Student: The target is a bacterial VOC domain-containing protein: MAAQIFVNLPVKNLNQSVAFFIKLGYVFNPQFTDETAACMIVSDDIFVMLLTEDKFKTFTPKAICDATKSTEVLVCLSSESRETVDEMVRKAVAAGGTTYNEPQDHGSMYGHGFQDLDGHIWELVYMEPGATCQG

The starting nanobody, numbered sequentially along its chain, is: QVQLQESGGGLVQPGGSLRLSCAASGFTFSDYSMFWVRQAPEKGLEWVSTILWVLNPTYYKDSVKGRFTVSRDNAKNTLYLQMNSLKPEDAAQYYCARHDGGGFELYYRGQGTQVTVSS

Co-folded model of the target and the binder:
């Protein structure tokens, strides 16, 4: 049985971040969403917790990374088609996000990404049937 | 201090409708998600519906989806639940609720309003 993942991301303005991801088509778990923390449902076993910086600081003694200047992780999500990759990036830009590269077409793997309002990088990948994920 | 007061319950026949209201005070209503929960006699507390504070998307327990509509009026600090096509299994004490902030384990609720469905 697969474990669940809860990716915790600090955000500077939770209201704006929740609105951003709603515009991308994501839904939130209302039982774990309030003015300090929002539980975004990516899939049955994949969640992203958007946390105010004050809330995020309660979980770590370290300074919060400024994702507009430095990258520690990328969140990479599979997509069902090349068109779905392009559509999600267009929605992200329309909602106030940015792109940082051109679409990447490697034959059996197609990808593109966006930066959210806090600079976190989200990559979307479509893999042709029979292909393997290459990070 | 946070205060929530439910009203609008009553006796209705199966297939009927009721509209519940919840008056809120003691906090900035527009900053919070609001919940409807219910409890039948000798049963646990059951989630019914939620409306988020950002862009007001709404969520429903599967058994009430399509029959119940949650809404809010932030100018009046009031939460509503329109209940249509009521069934005997909807009979319960209904509470509006809010998280206590930061914890998710406790939340504020009022004294509730009784909904009775019988022929």
């Amino acid at each position: 049985m697969a474990a669940q993942i809860f990716v915790n991301l600090p955000v500077k303005n939770l209201n704006q971040s929740v609105a951003f991801f709603i515009k991308l088509g994501y839904v939130f778990n209302p039982q774990f969403t309030d003015e300090t923390a929002a539980c975004m449902i990516v899939s049955d076993d994949i969640f992203v917790m958007l946390l105010t910086e004050d809330k995020f600081k309660t979980f770590t003694p370290k300074a919060i990374c400024d994702a507009t200047k430095s990258t520690e992780v990328l969140v990479c999500l599979s997509s069902e088609s090349r068109e779905t990759v392009d559509e999600m990036v267009r929605k992200a830009v329309a909602a106030g996000g940015t792109t940082y590269n051109e679409p990447q077409d490697h034959g059996s793997m197609y990808g593109h990404g966006f930066q959210d309002l806090d600079g976190h990088i989200w990559e979307l990948v479509y893999m042709e049937p029979g292909a393997t994920c290459q990070g | 201090q946070v205060q929530l007061q439910e009203s609008g319950g009553g006796l209705v026949q199966p297939g009927g409708s009721l509209r519940l209201s919840c008056a809120a005070s003691g906090f900035t209503f527009s900053d919070y998600s609001m919940f409807w929960v219910r409890q039948a006699p000798e049963k646990g507390l059951e989630w019914v519906s939620t409306i988020l504070w950002v862009l007001n998307p709404t969520y429903y327990k599967d058994s009430v989806k399509g029959r119940f509509t949650v809404s809010r009026d932030n100018a009046k600090n009031t939460l509503y639940l329109q209940m249509n096509s009521l069934k005997p299994e909807d009979a319960a004490q209904y509470y509006c609720a809010r998280h206590d902030g930061g914890g998710f384990e406790l939340y504020y609720r009022g004294q509730g309003t009784q909904v009775t469905v019988s022929s």

Tutor: Every structure and change in binding described here is a prediction, not a measurement.

Student: Are the binder swaps F35Y and H99K expected to enhance or reduce affinity?

Tutor: They are expected to reduce it, so the starting design remains the current lead. Binder F35 in CDR1 rests on target P30, and binder H99 in CDR3 on target Q31. An added hydroxyl or a flexible cation may fit this loop poorly, but the variant cannot be placed reliably, so its contacts are unknown.

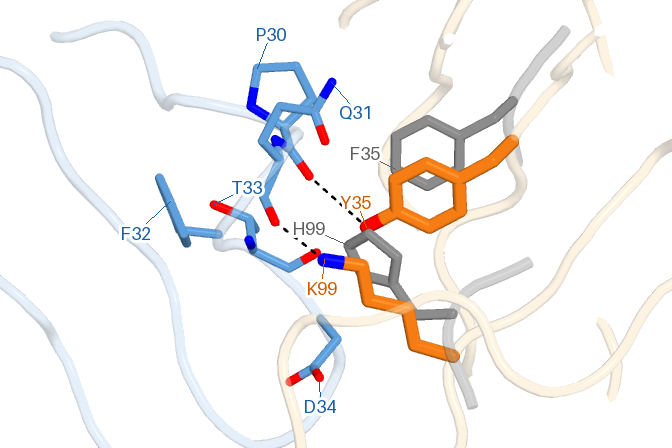
Binder swaps F35Y and H99K are shown near target P30 to D34, with old side chains gray, new ones orange and target residues blue. These views use one predicted model apiece and draw its polar contacts as dashes; the text follows the consensus of the predictions, so the two can differ.

Student: Is the interaction likely to be reinforced by Y32H and Y107K?

Tutor: Yes, it is predicted to be reinforced, and both carry forward. Binder Y32 lies against target E35, which the smaller histidine only grazes. Binder position 107 has no lasting contact before or after, so the contacts don't explain the gain.

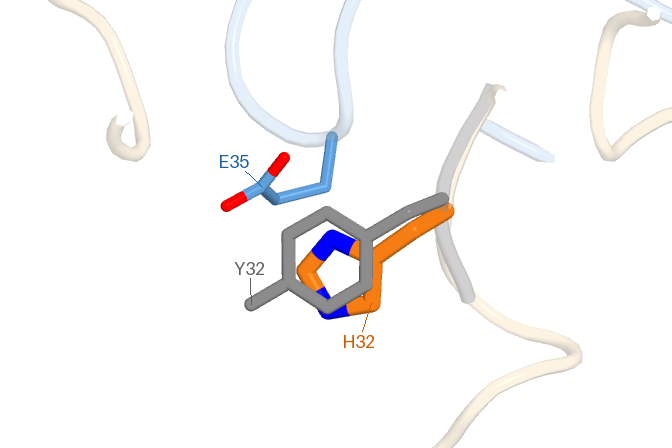
Binder swap Y32H is shown beside target E35.

Student: Could L55E with H99K boost binding?

Tutor: No, predicted binding falls sharply, and neither is kept. In the current lead, binder L55 in CDR2 covers the target's helical A19 and I22, while binder H99 meets target D34. The new contacts are uncertain, but a carboxylate plausibly suits that nonpolar patch badly.

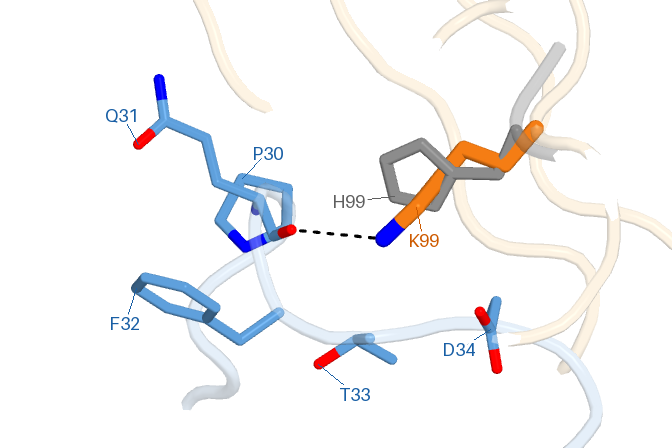
Binder swap H99K is shown with target P30 to D34.

Student: How would H32R, T50H and G102K change the interaction?

Tutor: They would greatly weaken it, by prediction, so the current lead stands. Binder H32 skims target E35, binder T50 touches target P30, and the backbone of binder G102 hydrogen-bonds to target D34 and K55. All the replacements are larger and may crowd the interface, though no dependable structure confirms this.

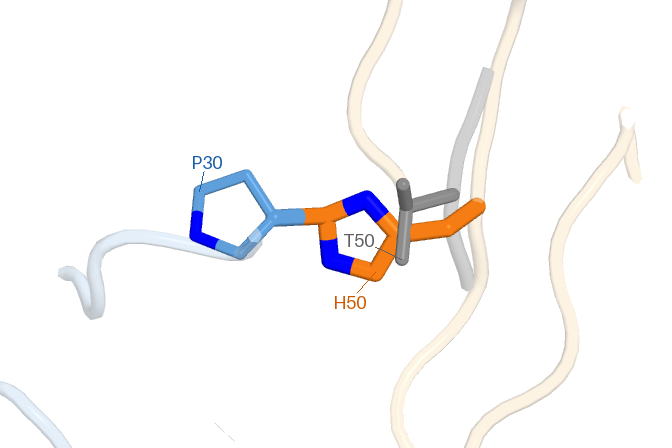
Binder swap T50H is shown beside target P30.

Student: Should S33Y with H99R raise or lower affinity?

Tutor: The pair is expected to lower it greatly and is dropped. Binder S33 just brushes target T33, and binder H99 sits against target D34. Arginine might seem a natural partner for aspartate, but the variant finds no convincing placement to support such a salt bridge.

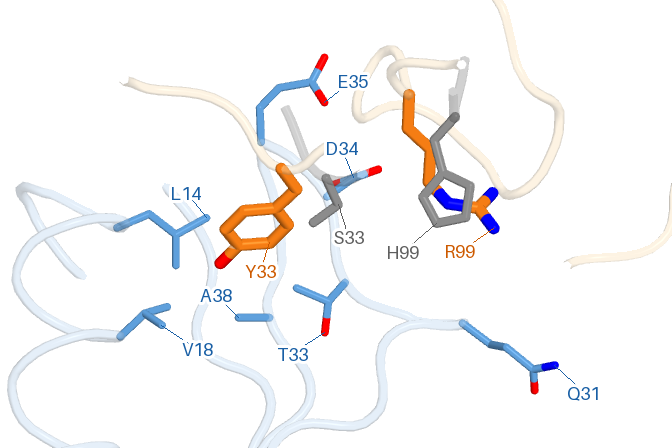
Binder swaps S33Y and H99R are shown with target residues including T33, D34 and E35.

Student: Are F35Y and G103Y likely to reinforce the interaction?

Tutor: No, they are predicted to undermine it badly, and both are discarded. Binder F35 contacts target P30, and binder G103 lightly touches target D34. Replacing glycine may restrict the shape of CDR3, though the new arrangement is unclear and F35Y could also contribute.

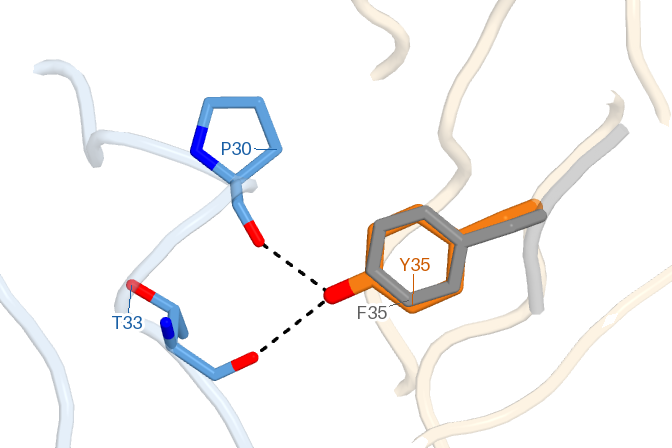
Binder swap F35Y is shown near target P30 and T33.

Student: Could P57A, Y59R and F104Y boost binding?

Tutor: No, computed binding is far weaker, so the current lead holds. Binder P57 meets target I22, and binder F104 lies along target F32, T33 and D34. Binder Y59 covers target V27, F28 and P30 and hydrogen-bonds to the F28 backbone. Arginine may be a poor substitute for that ring and hydroxyl, but the variant's contacts are unresolved.

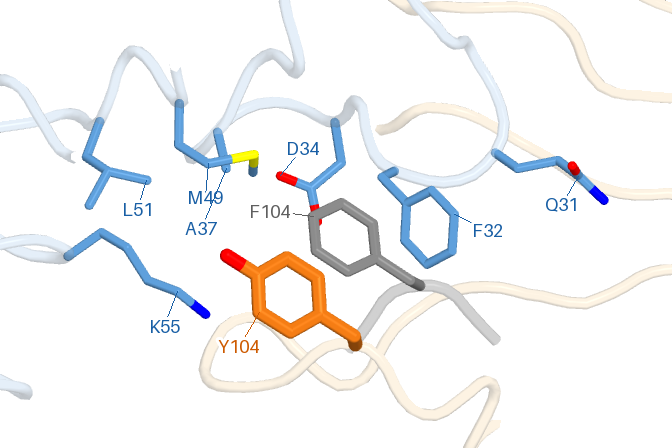
Binder swap F104Y is shown with target residues including F32, D34 and K55.

Student: What would H32Y and W53K do to the interaction?

Tutor: They would severely weaken the modelled interaction, and neither stays. Binder W53 in CDR2 spans target L14, N15 and T33 to E35, hydrogen-bonding to N15. The variant has no trustworthy placement. Since the starting design accommodates binder Y32 beside target E35, losing the broad indole is the likelier cause.

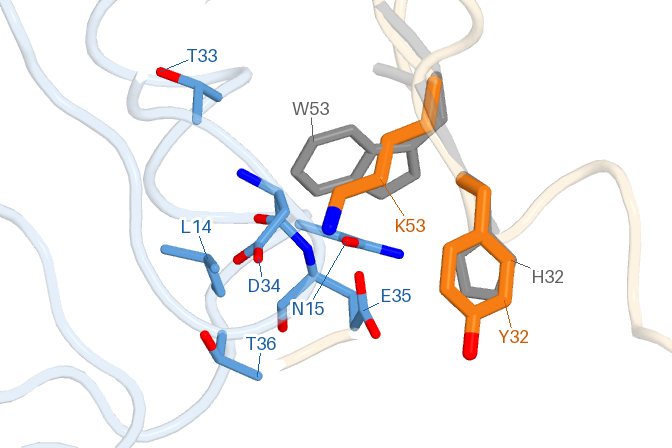
Binder swaps W53K and H32Y are laid onto the earlier design's pose near target L14, N15 and T33 to T36.

Student: Are P57V, H99S and F104G expected to enhance or reduce affinity?

Tutor: A large reduction is expected, leaving the current lead unchanged. Binder P57 touches target I22, while binder H99 and F104 together cover target F32 to D34. Removing both CDR3 rings may leave that loop poorly supported, although the new geometry is uncertain.

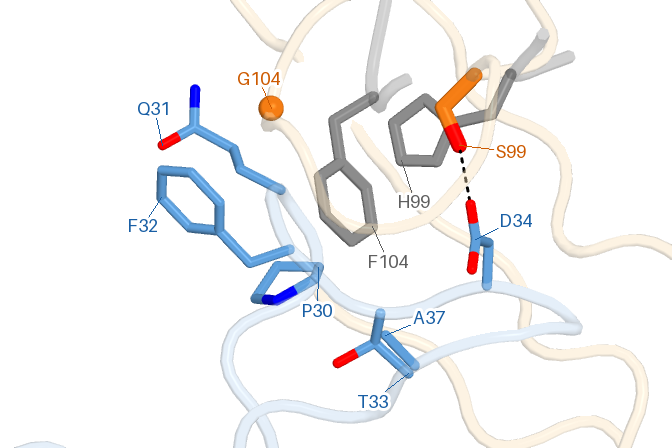
Binder swaps F104G and H99S are shown with target P30 to D34 and A37.

Student: Is the interaction likely to be reinforced by T50M, V54S and F104D?

Tutor: No, it is predicted to suffer greatly, and the set is dropped. Binder T50 meets target P30, and binder V54 nestles against the target's helical N15, V18 and A19. Serine offers less nonpolar surface there, and aspartate replacing binder F104 could repel target D34. Without a reliable complex, both explanations are tentative.

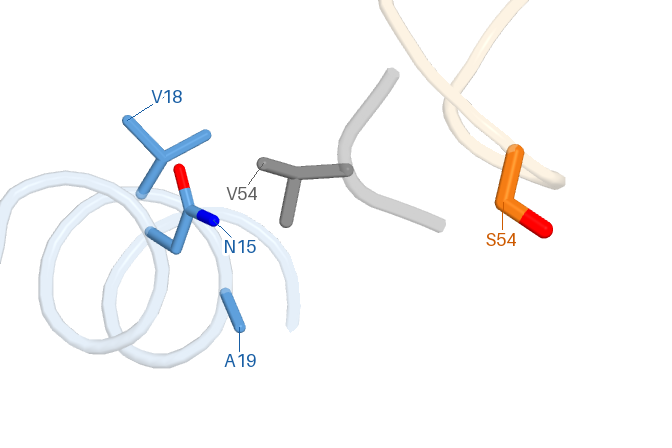
Binder swap V54S is laid onto the earlier design's pose beside target N15, V18 and A19.

Student: Could L52Y with F104S improve binding?

Tutor: No, predicted binding drops steeply, so neither is retained. Binder L52 fits against target P30 and T33, and binder F104 against target F32 to D34. Tyrosine may be too bulky for leucine's place while serine gives up packing, but where they settle is unknown.

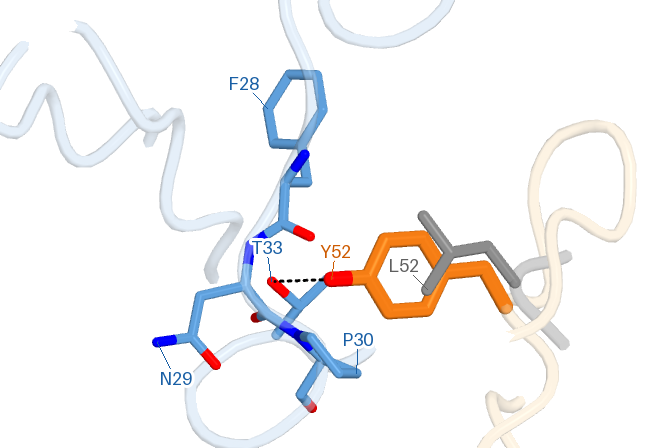
Binder swap L52Y is shown with target F28, N29, P30 and T33.

Student: How would D31N, S33K and F104T change the interaction?

Tutor: They are predicted to strengthen it, and this variant becomes the current lead. Binder D31 and S33 only graze target E35 and T33, respectively. Now binder N31 hydrogen-bonds to target N15, and binder K33 to the backbone of target P30 and T33.

Binder T104 makes no lasting contact, binder F35 and T50 no longer rest on target P30, and binder W53 loses its packing against target N15. The new CDR1 hydrogen bonds may outweigh those losses, though the trial isolates no single swap.

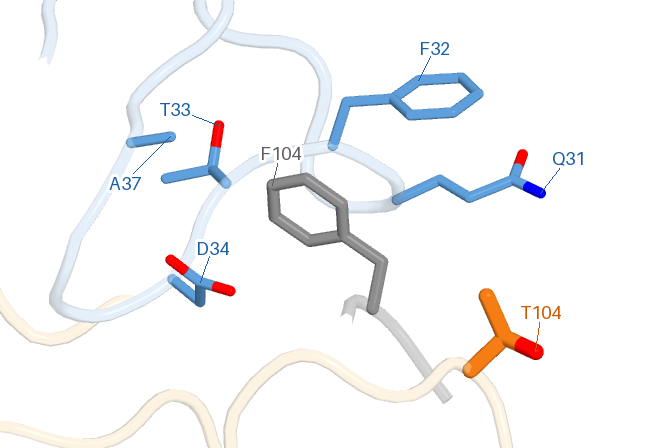
Binder swap F104T is shown with target Q31 to D34 and A37.

Student: Should K33G with T104F raise or lower affinity?

Tutor: The pair is expected to raise it, and both carry forward. Binder G33 gives up lysine's hydrogen bonds, but binder F104 again covers target F32, T33 and D34. Binder T50 regains target P30, binder H99 meets target Q31, and the backbone of binder G102 bonds to target D34. This suggests that the aromatic ring, perhaps helped by the room glycine leaves, seats the binder better along the loop.

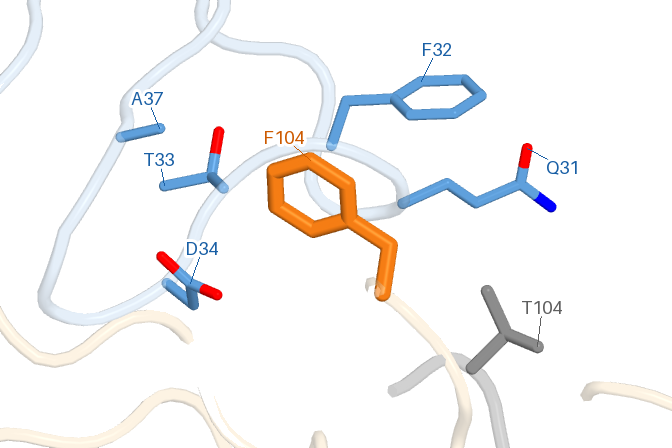
Binder swap T104F is shown with target Q31 to D34 and A37.

Student: Are W53H and Y59V likely to reinforce the interaction?

Tutor: No, they are predicted to undermine it severely, so the current lead stays. Binder W53 bridges target N15 and T33 to E35, while binder Y59 touches target P30 and bonds to the target's F28 backbone. The new contacts are uncertain, but histidine probably covers less surface, and valine has no hydroxyl to offer.

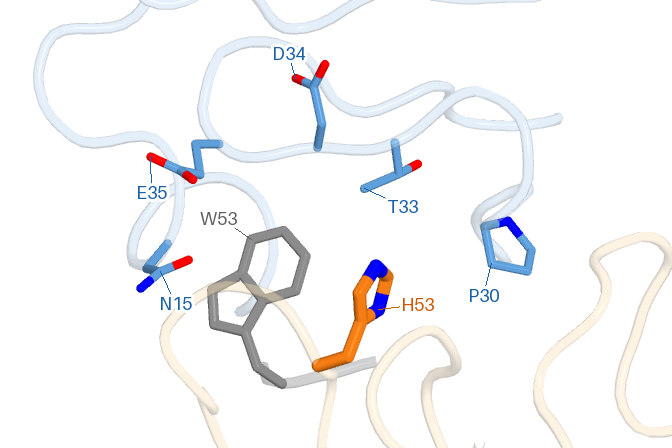
Binder swap W53H is shown with target N15, P30 and T33 to E35.

Student: Could L55E with F104G boost binding?

Tutor: No, modelled binding is much weaker, and both are discarded. Binder L55 gives way to a charge beside target A19 and I22, and binder F104 loses the ring that covers target F32 to D34. Lost nonpolar packing is a plausible cause, though no clear binding arrangement emerges.

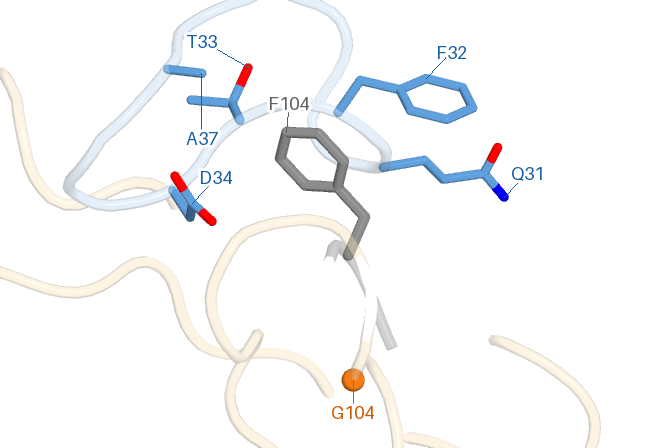
Binder swap F104G is laid onto the earlier design's pose near target Q31 to D34 and A37.

Student: How would F35G and L52G change the interaction?

Tutor: They would greatly weaken the predicted interaction, and neither is kept. Binder F35 and L52 both press against target P30, with the leucine also reaching target T33. Glycines probably hollow out this cradle and may destabilize the nanobody itself, but the variant cannot be positioned with confidence.

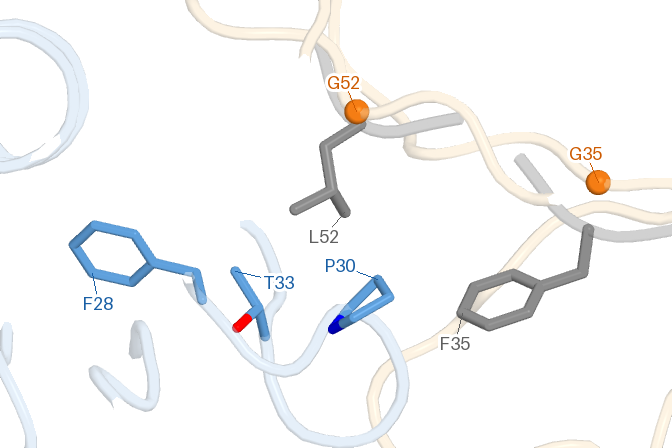
Binder swaps F35G and L52G are shown with target F28, P30 and T33.

Student: Are Y59D and H99F expected to enhance or reduce affinity?

Tutor: They are expected to reduce it sharply, so the current lead holds. Binder Y59 and H99 lie against target P30 and Q31 and hydrogen-bond to the target backbone at F28 and T33, respectively. Aspartate is probably too short to replace tyrosine, and phenylalanine lacks histidine's polar nitrogens, though their contacts remain undetermined.

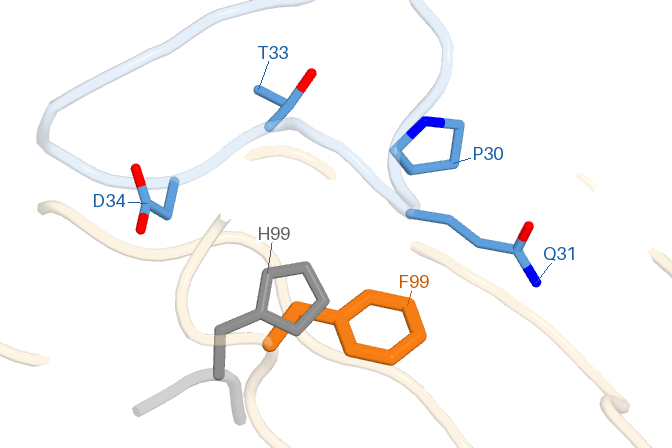
Binder swap H99F is shown with target P30, Q31, T33 and D34.

Student: Which design is best overall?

Tutor: It is the one from the K33G and T104F trial, which differs from the start by D31N, Y32H, S33G and Y107K. Its predicted binding is far better than the starting design's, with moderate confidence in the interface. Its sequence is: QVQLQESGGGLVQPGGSLRLSCAASGFTFSNHGMFWVRQAPEKGLEWVSTILWVLNPTYYKDSVKGRFTVSRDNAKNTLYLQMNSLKPEDAAQYYCARHDGGGFELKYRGQGTQVTVSS

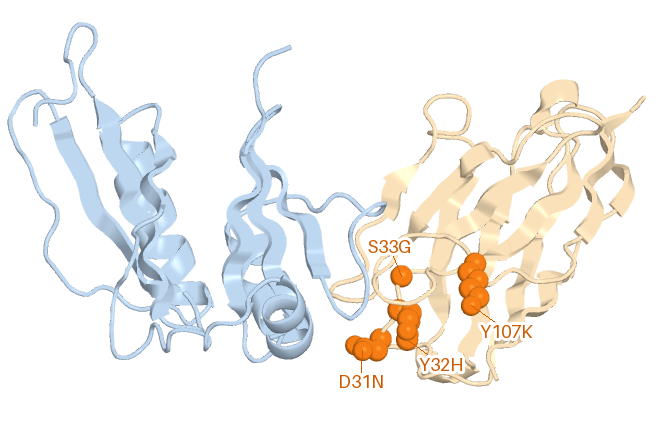
The whole final complex shows the target in pale blue, the binder in pale orange and side chains that differ from the start as orange spheres.

Student: What does this target want from a binder?

Tutor: The predictions favor nonpolar packing supported by hydrogen bonds. Binder F35, T50, L52 and Y59 surround target P30, the aliphatic binder V54 and L55 cover the target helix, and the broad binder W53 bridges helix and loop. Phenylalanine appears to suit binder position 104, although threonine is tolerated alongside D31N and S33K.

For hydrogen bonds, they favor binder N31 and W53 facing target N15, binder Y59 and H99 reaching the target backbone, and binder G102 offering its backbone to target D34 and K55.

They disfavor combinations that put charge at binder position 55, strip the side chains around target P30, or replace binder W53, Y59 or H99. Because every trial combines swaps, each position's own contribution remains an inference.